Designing a nanobody against a YlxR domain-containing protein

Target, a YlxR domain-containing protein from the Terrabacteria group: MQTKKKISLRKCVVSNQMYPKKELIRVVKTTNDEVLIDSTGKLNGRGAYLRPTLAIWEQAKKNRALERALHMKLSDEFYEELKKEIVEGWD

Starting nanobody, numbered sequentially along the chain: EVQLVESGGGLVQAGGSLRLSCAASGFTVGFNSMGWYRQAPGKQRVVVASIYSATDTKYPDSVKGRFTISRDNAKNTVYLQMNSLKPEDTAVYYCAKYVRGGGPEYIHWGQGTQVTVSS

Backbone model:
């Protein structure tokens, strides 16, 4: 038995499967209706998690799963920023 | 690619002020969490300001009330206004973009700008 192991799981809003939180990108709608990539886990607001893959990004843009989870529309500029983060920060 | 270029450092007398700038490219400042860190000789790099949203900023007690982080999304630039400077503020100051939870291995750093505060 390992001495301590706590794995926080979250659902990817696109695939609906559970993953360790650290393996997911968190996107936050703040209380001031800003949308931000929450790289620190410290932002307050409505959060949604997704797997950091291009396939998941494509599906999210097509089926609006992220927009439904956040209860807001997302700009093309934000989707491109999310794509950059996946490619440059997670790949 | 992510690039961060700091400027505005220099020599200043104790009690003085400086404004540092961080010009960002390869990403949009307004969608991301950003910070300023500093590293004094022989010490670890430590955070002195973070901006998480237009209205959410954080400071350690050592600089609270004297330092202000801000941003200009139109210029894709982050600023650090430093007032009431003290000799202990002498350090290289680094702009930071947080990635993947903000651990040291997941921060994009600029090259740094030297701030020297004389007594």
């Amino acid at each position: 038995m390992q001495t301590k192991k706590k794995i926080s799981l979250r659902k990817c809003v696109v695939s609906n499967q559970m993953y360790p939180k650290k393996e997911l990108i968190r996107v936050v709608k703040t209380t001031n209706d800003e949308v931000l990539i929450d790289s620190t886990g410290k932002l307050n607001g409505r959060g949604a998690y997704l797997r950091p893959t291009l396939a998941i990004w494509e599906q999210a843009k097509k089926n609006r799963a992220l927009e439904r989870a956040l209860h807001m529309k997302l700009s093309d500029e934000f989707y491109e920023e999310l794509k950059k983060e996946i490619v440059e920060g997670w790949d | 690619e992510v690039q961060l270029v700091e400027s505005g450092g220099g020599l200043v007398q104790a009690g003085g002020s400086l404004r540092l700038s961080c010009a960002a490219s390869g990403f949009t400042v307004g969608f991301n969490s950003m910070g300023w860190y500093r590293q004094a000789p022989g010490k670890q790099r430590v955070v002195v300001a973070s901006i998480y949203s237009a209205t959410d900023t954080k400071y350690p007690d050592s600089v609270k009330g004297r330092f202000t982080i801000s941003r200009d999304n139109a210029k894709n630039t982050v600023y650090l206004q430093m007032n009431s400077l003290k000799p202990e503020d002498t350090a290289v100051y680094y702009c930071a973009k947080y990635v993947r939870g903000g651990g040291p291995e997941y921060i994009h750093w600029g090259q740094g700008t030297q701030v020297t505060v004389s007594s």

All structures and binding outcomes here are computer predictions, not laboratory measurements.

1. Problem: What does F31W, in the binder's CDR1, do to binding? Solution: It gives a predicted loss, so the starting design remains the current lead. Like phenylalanine, tryptophan lies against target E77, F78 and E81 and forms a backbone hydrogen bond with target I37. These unchanged contacts do not explain the loss, though the larger ring may fit less comfortably.

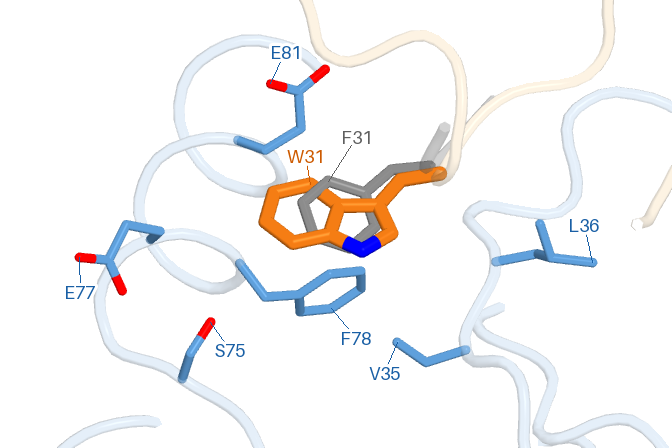
F31W near target E77, F78 and E81, with the old side chain gray, the new one orange and target residues blue. These views use one predicted model apiece and draw its polar contacts as dashes; only those that persist from model to model count as bonds in the text.

2. Problem: How does G102R, in the binder's CDR3, fare? Solution: Predicted binding is about the same, and the substitution is not kept. Glycine's backbone hydrogen bond with target S39 disappears, and arginine only grazes target G89 and D91. Binder Y52 picks up contact with target K42, which may offset the missing bond.

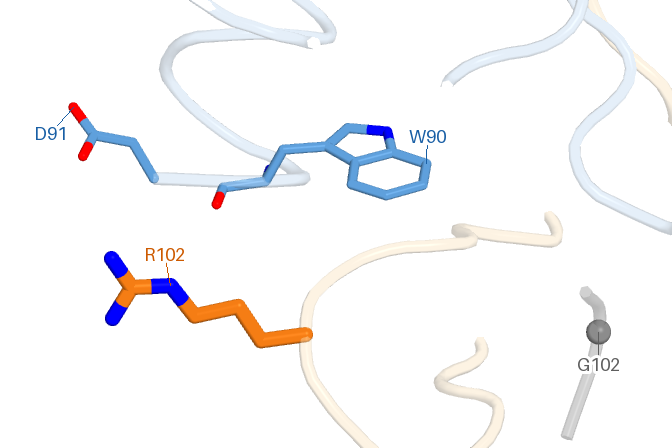
G102R beside target W90 and D91, with the old binder overlaid on the new pose.

3. Problem: What follows from K97L in the binder's CDR3? Solution: The predicted loss is large, and lysine stays. K97 forms a salt bridge with target E85, whereas the leucine variant cannot be placed reliably on the target. Leucine has no charge to pair with glutamate, which suggests that the bridge is an important anchor.

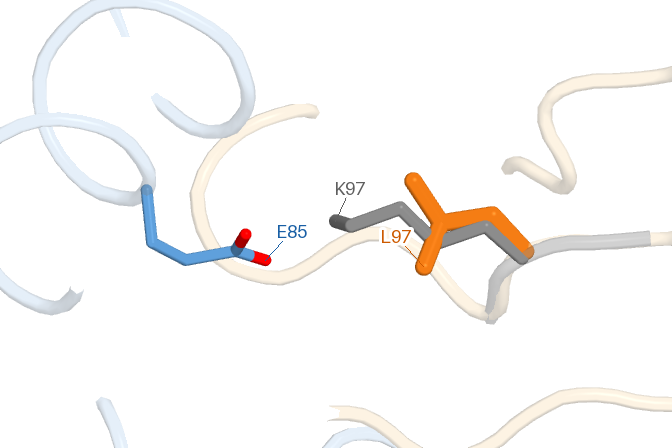
K97L beside target E85, with the variant overlaid on the earlier pose.

4. Problem: How does N32T, in the binder's CDR1, compare with the current lead? Solution: It brings a predicted loss and is set aside. Asparagine hydrogen-bonds to target E81, while threonine merely rests against it. The shorter, branched side chain probably cannot put its hydroxyl where the amide reaches.

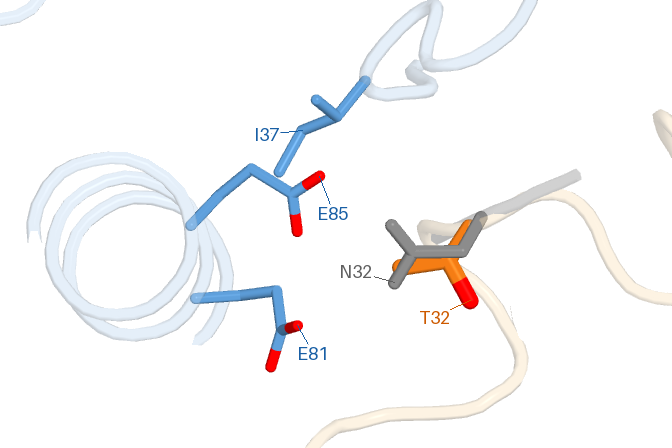
Binder substitution N32T with target I37, E81 and E85.

5. Problem: What is the effect of R100Y in the binder's CDR3? Solution: A large predicted loss results, so arginine is retained. R100 lies against target W90, but with tyrosine the binding pose becomes uncertain. A flexible, positively charged side chain can sit favorably against tryptophan, and a rigid, neutral ring may be a poor replacement.

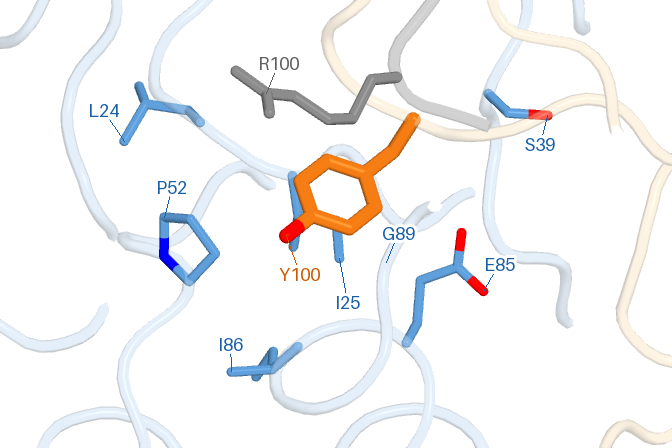
R100Y with target residues including L24, S39, E85 and G89.

6. Problem: What happens with G102H in the binder's CDR3? Solution: The prediction hardly moves, and the current lead stands. The backbone hydrogen bond with target S39 gives way to a faint contact with target W90. Both arginine and histidine give up that bond at no clear cost, so it appears dispensable.

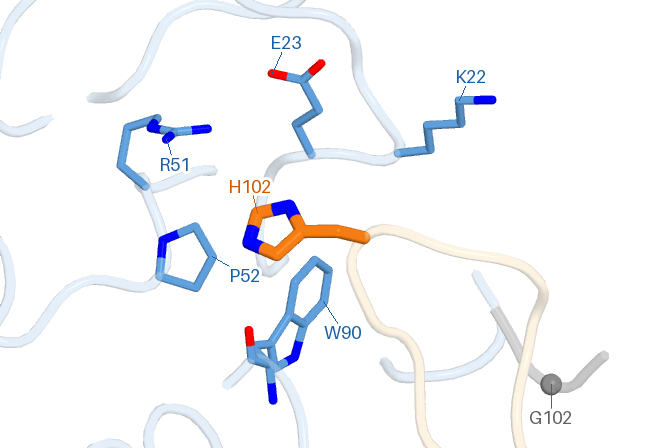
G102H near target K22, R51 and W90, with the old binder overlaid on the new pose.

7. Problem: What does I107A, in the binder's CDR3, change? Solution: Predicted binding stays level, and the variant is not adopted. Neither side chain makes lasting contact with the target. Elsewhere, binder V99 leaves target G89 and binder G102 loses its bond with target S39, suggesting that these contacts contribute little.

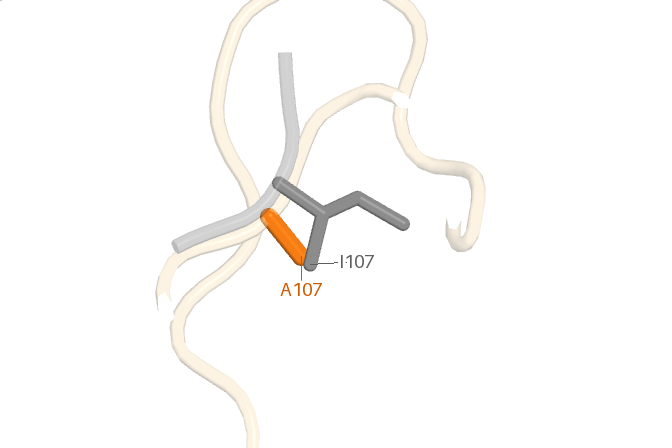
I107A, with no target residue close enough to be drawn.

8. Problem: How does the binder respond to F27K in CDR1? Solution: It shows a large predicted loss, so phenylalanine stays. F27 only brushes target E81, yet the lysine variant has no dependable pose. Direct contact does not account for this. Phenylalanine here often packs into a nanobody's own fold, so it may support the shape of CDR1.

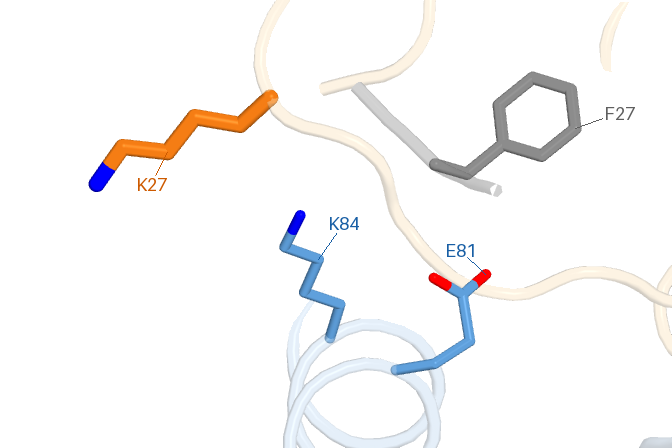
K27 of the F27K variant, overlaid on the earlier pose, near target E81 and K84.

9. Problem: What comes of K58R in the binder's CDR2? Solution: A predicted gain makes this variant the current lead. Lysine has no steady partner, whereas arginine hydrogen-bonds to the backbone of target K42. Binder Y52 also settles against K42, while binder V99 loses contact with target G89. Since the charge is unchanged, the benefit probably comes from arginine's longer reach and additional hydrogen-bond donors.

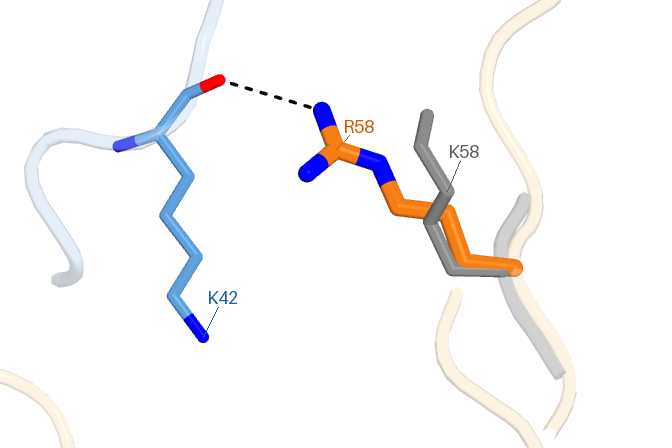
K58R beside target K42.

10. Problem: How does S33Q, in the binder's CDR1, affect binding? Solution: The predicted gain is large, and S33Q joins K58R in the current lead. Serine scarcely reaches target I37 and L43. Glutamine packs against and hydrogen-bonds to target D38 and T40, and also bonds to the backbone of target S39 and T40. Binder S53 and D56 now meet target L43, and binder V99 regains target G89. The longer side chain seems to span a gap, bringing its amide to the polar groups of this target loop.

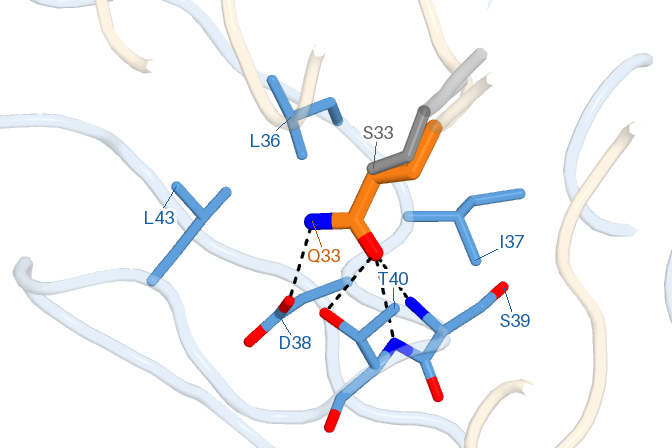
S33Q with target I37, D38, S39, T40 and L43.

11. Problem: What does N32T do in the binder's CDR1 now that Q33 is its neighbor? Solution: The result is again a predicted loss, and asparagine stays. Its hydrogen bond to target E81 is replaced by glancing contacts with target L36, I37, E81 and E85. Binder Q33 also shifts, trading its bonds to target D38 and T40 for a bond to the I37 backbone and contact with L43. The missing E81 bond is common to both threonine variants and is a likely contributor.

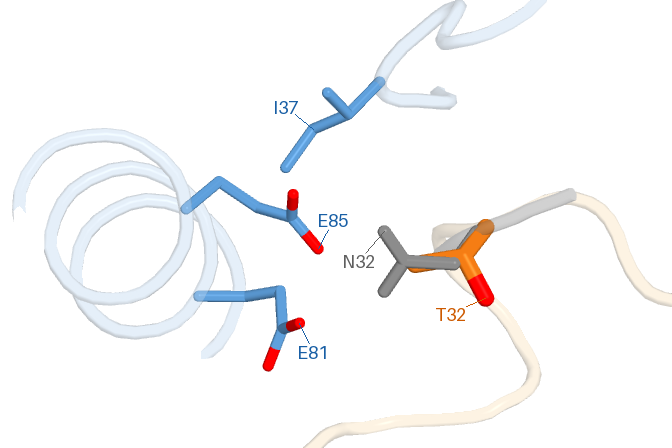
Binder substitution N32T near target I37, E81 and E85.

12. Problem: What happens when G102R and P104G are made together in the binder's CDR3? Solution: The pair yields a predicted gain, and both enter the current lead. G102 by now only skims target S39, whereas R102 forms a backbone-to-backbone hydrogen bond with target G89, lies against target W90 and bonds to its backbone. Position 104 has no steady target contact before or after. Binder R100 gains a bond to the backbone of target K22, and binder Q33 exchanges target D38 and the T40 backbone for the I37 backbone and L43. Removing proline may free the loop to position arginine, but neither substitution is tested alone on this lead, so neither can take the credit.

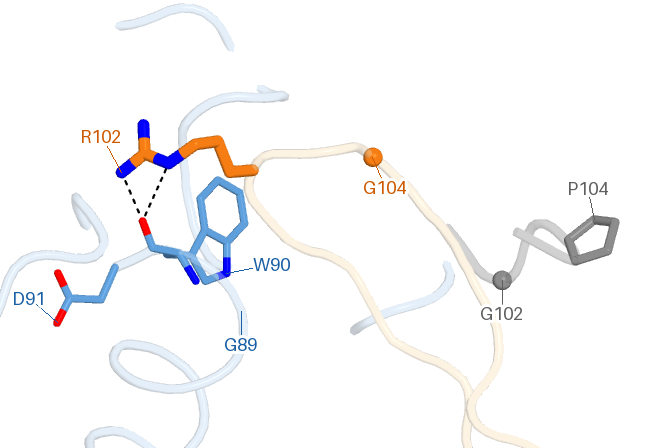
G102R and P104G with target G89, W90 and D91, the old binder overlaid on the new pose.

13. Problem: What is the outcome of F27P in the binder's CDR1? Solution: The variant is dropped after a large predicted loss. Phenylalanine's contact with target E81 is marginal, yet proline leaves no reliably modelled complex. Two very different replacements now give the same result, consistent with the aromatic ring supporting the loop.

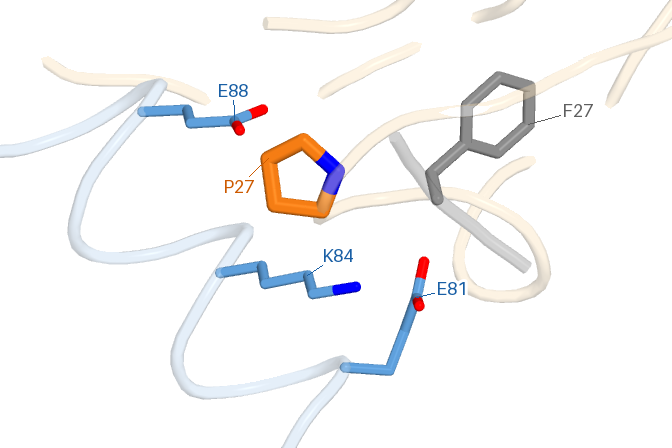
F27P near target E81, K84 and E88, with the variant overlaid on the earlier pose.

14. Problem: How does F31V, in the binder's CDR1, fare? Solution: It produces a predicted loss, so phenylalanine is kept. Valine preserves the backbone bond with target I37 and the packing against target F78 and E81, but not that against V35 and E77. Binder N32 loses its bond to target E81, although binder T28 gains packing there. With tryptophan also disfavored, this site appears best matched to a side chain of phenylalanine's size.

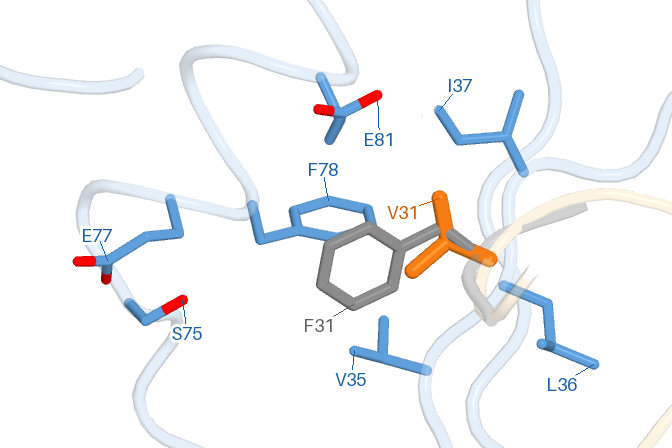
F31V among target V35, I37, E77, F78 and E81.

15. Problem: What does Y98F do in the binder's CDR3? Solution: There is no clear predicted change, and tyrosine stays. Either residue rests against target T40 and hydrogen-bonds to target S39 through its own backbone. Neither contact appears to need the tyrosine hydroxyl.

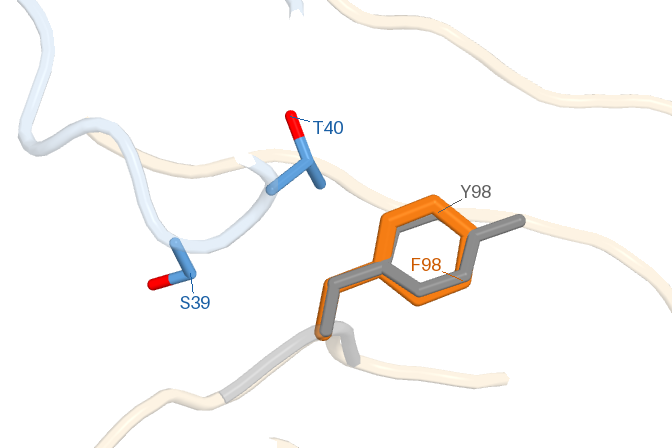
Y98F beside target S39 and T40.

16. Problem: How does N32L, in the binder's CDR1, compare with the current lead? Solution: The two are predicted to bind about equally, so the lead is unchanged. Leucine gives up the hydrogen bond to target E81 but packs against target I37, E81 and E85. Binder T28 also loses a bond to E81. In return, target E88 gains a salt bridge with binder K97 and contact with binder V99, and binder R100 bonds to the backbone of target K21. These additions may compensate in a way that threonine's sparser contacts do not.

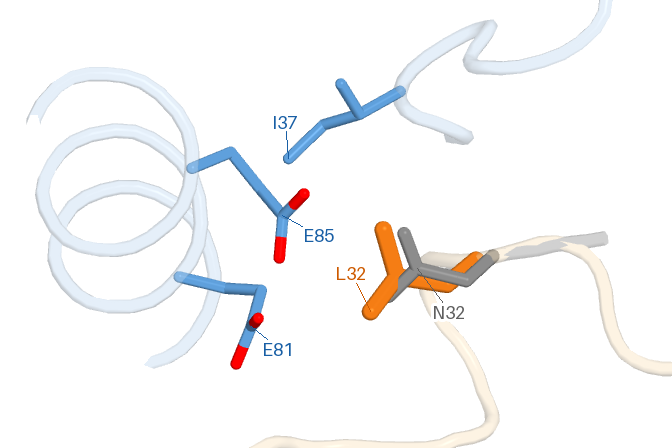
Binder substitution N32L with target I37, E81 and E85.

17. Problem: What follows from G26Y in the binder's CDR1? Solution: Predicted binding is essentially unchanged, and glycine remains. Glycine lightly touches target K84 and E88, and tyrosine grazes only K84. The position seems to lie at the rim of the interface, where a ring fits but finds little to hold.

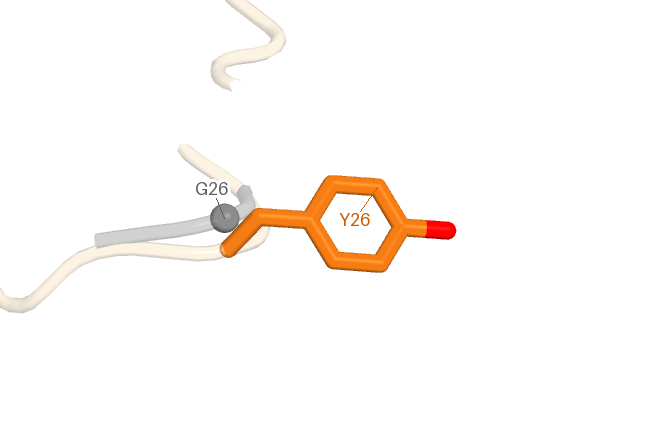
G26Y, with no target residue near enough to be shown.

The best design carries S33Q, K58R, G102R and P104G, with a large predicted gain over the start and a confidently modelled interface. Its sequence is: EVQLVESGGGLVQAGGSLRLSCAASGFTVGFNQMGWYRQAPGKQRVVVASIYSATDTRYPDSVKGRFTISRDNAKNTVYLQMNSLKPEDTAVYYCAKYVRGRGGEYIHWGQGTQVTVSS

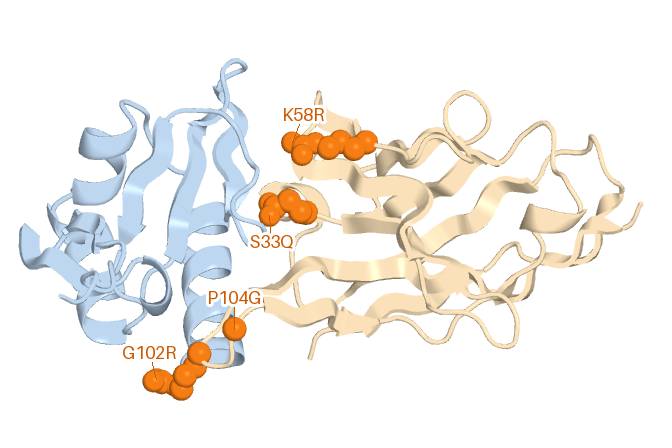
The final complex, with the target pale blue, the binder pale orange and the side chains that differ from the start as orange spheres.

Along the target's helical surface, the predictions favor phenylalanine at binder position 31 against target E77, F78 and E81, and a positive charge at binder 97 opposite target E85. Binder 32 can be asparagine, which hydrogen-bonds to target E81, or leucine, which packs more broadly.

Around the target's stretch from I37 to L43, they favor long polar side chains that reach its backbone: glutamine at binder 33 and arginine at 58. Binder Y52 and either tyrosine or phenylalanine at 98 supply aromatic packing nearby. Near target W90, they favor arginine at binder 100, which in the final model also bonds to the backbone of target K22 and L24, and arginine at binder 102 paired with glycine at 104.

The predictions argue against enlarging or shrinking binder F31, placing threonine at 32, or swapping K97 or R100 for the uncharged residues tried. They also favor keeping binder F27, even though it hardly meets the target.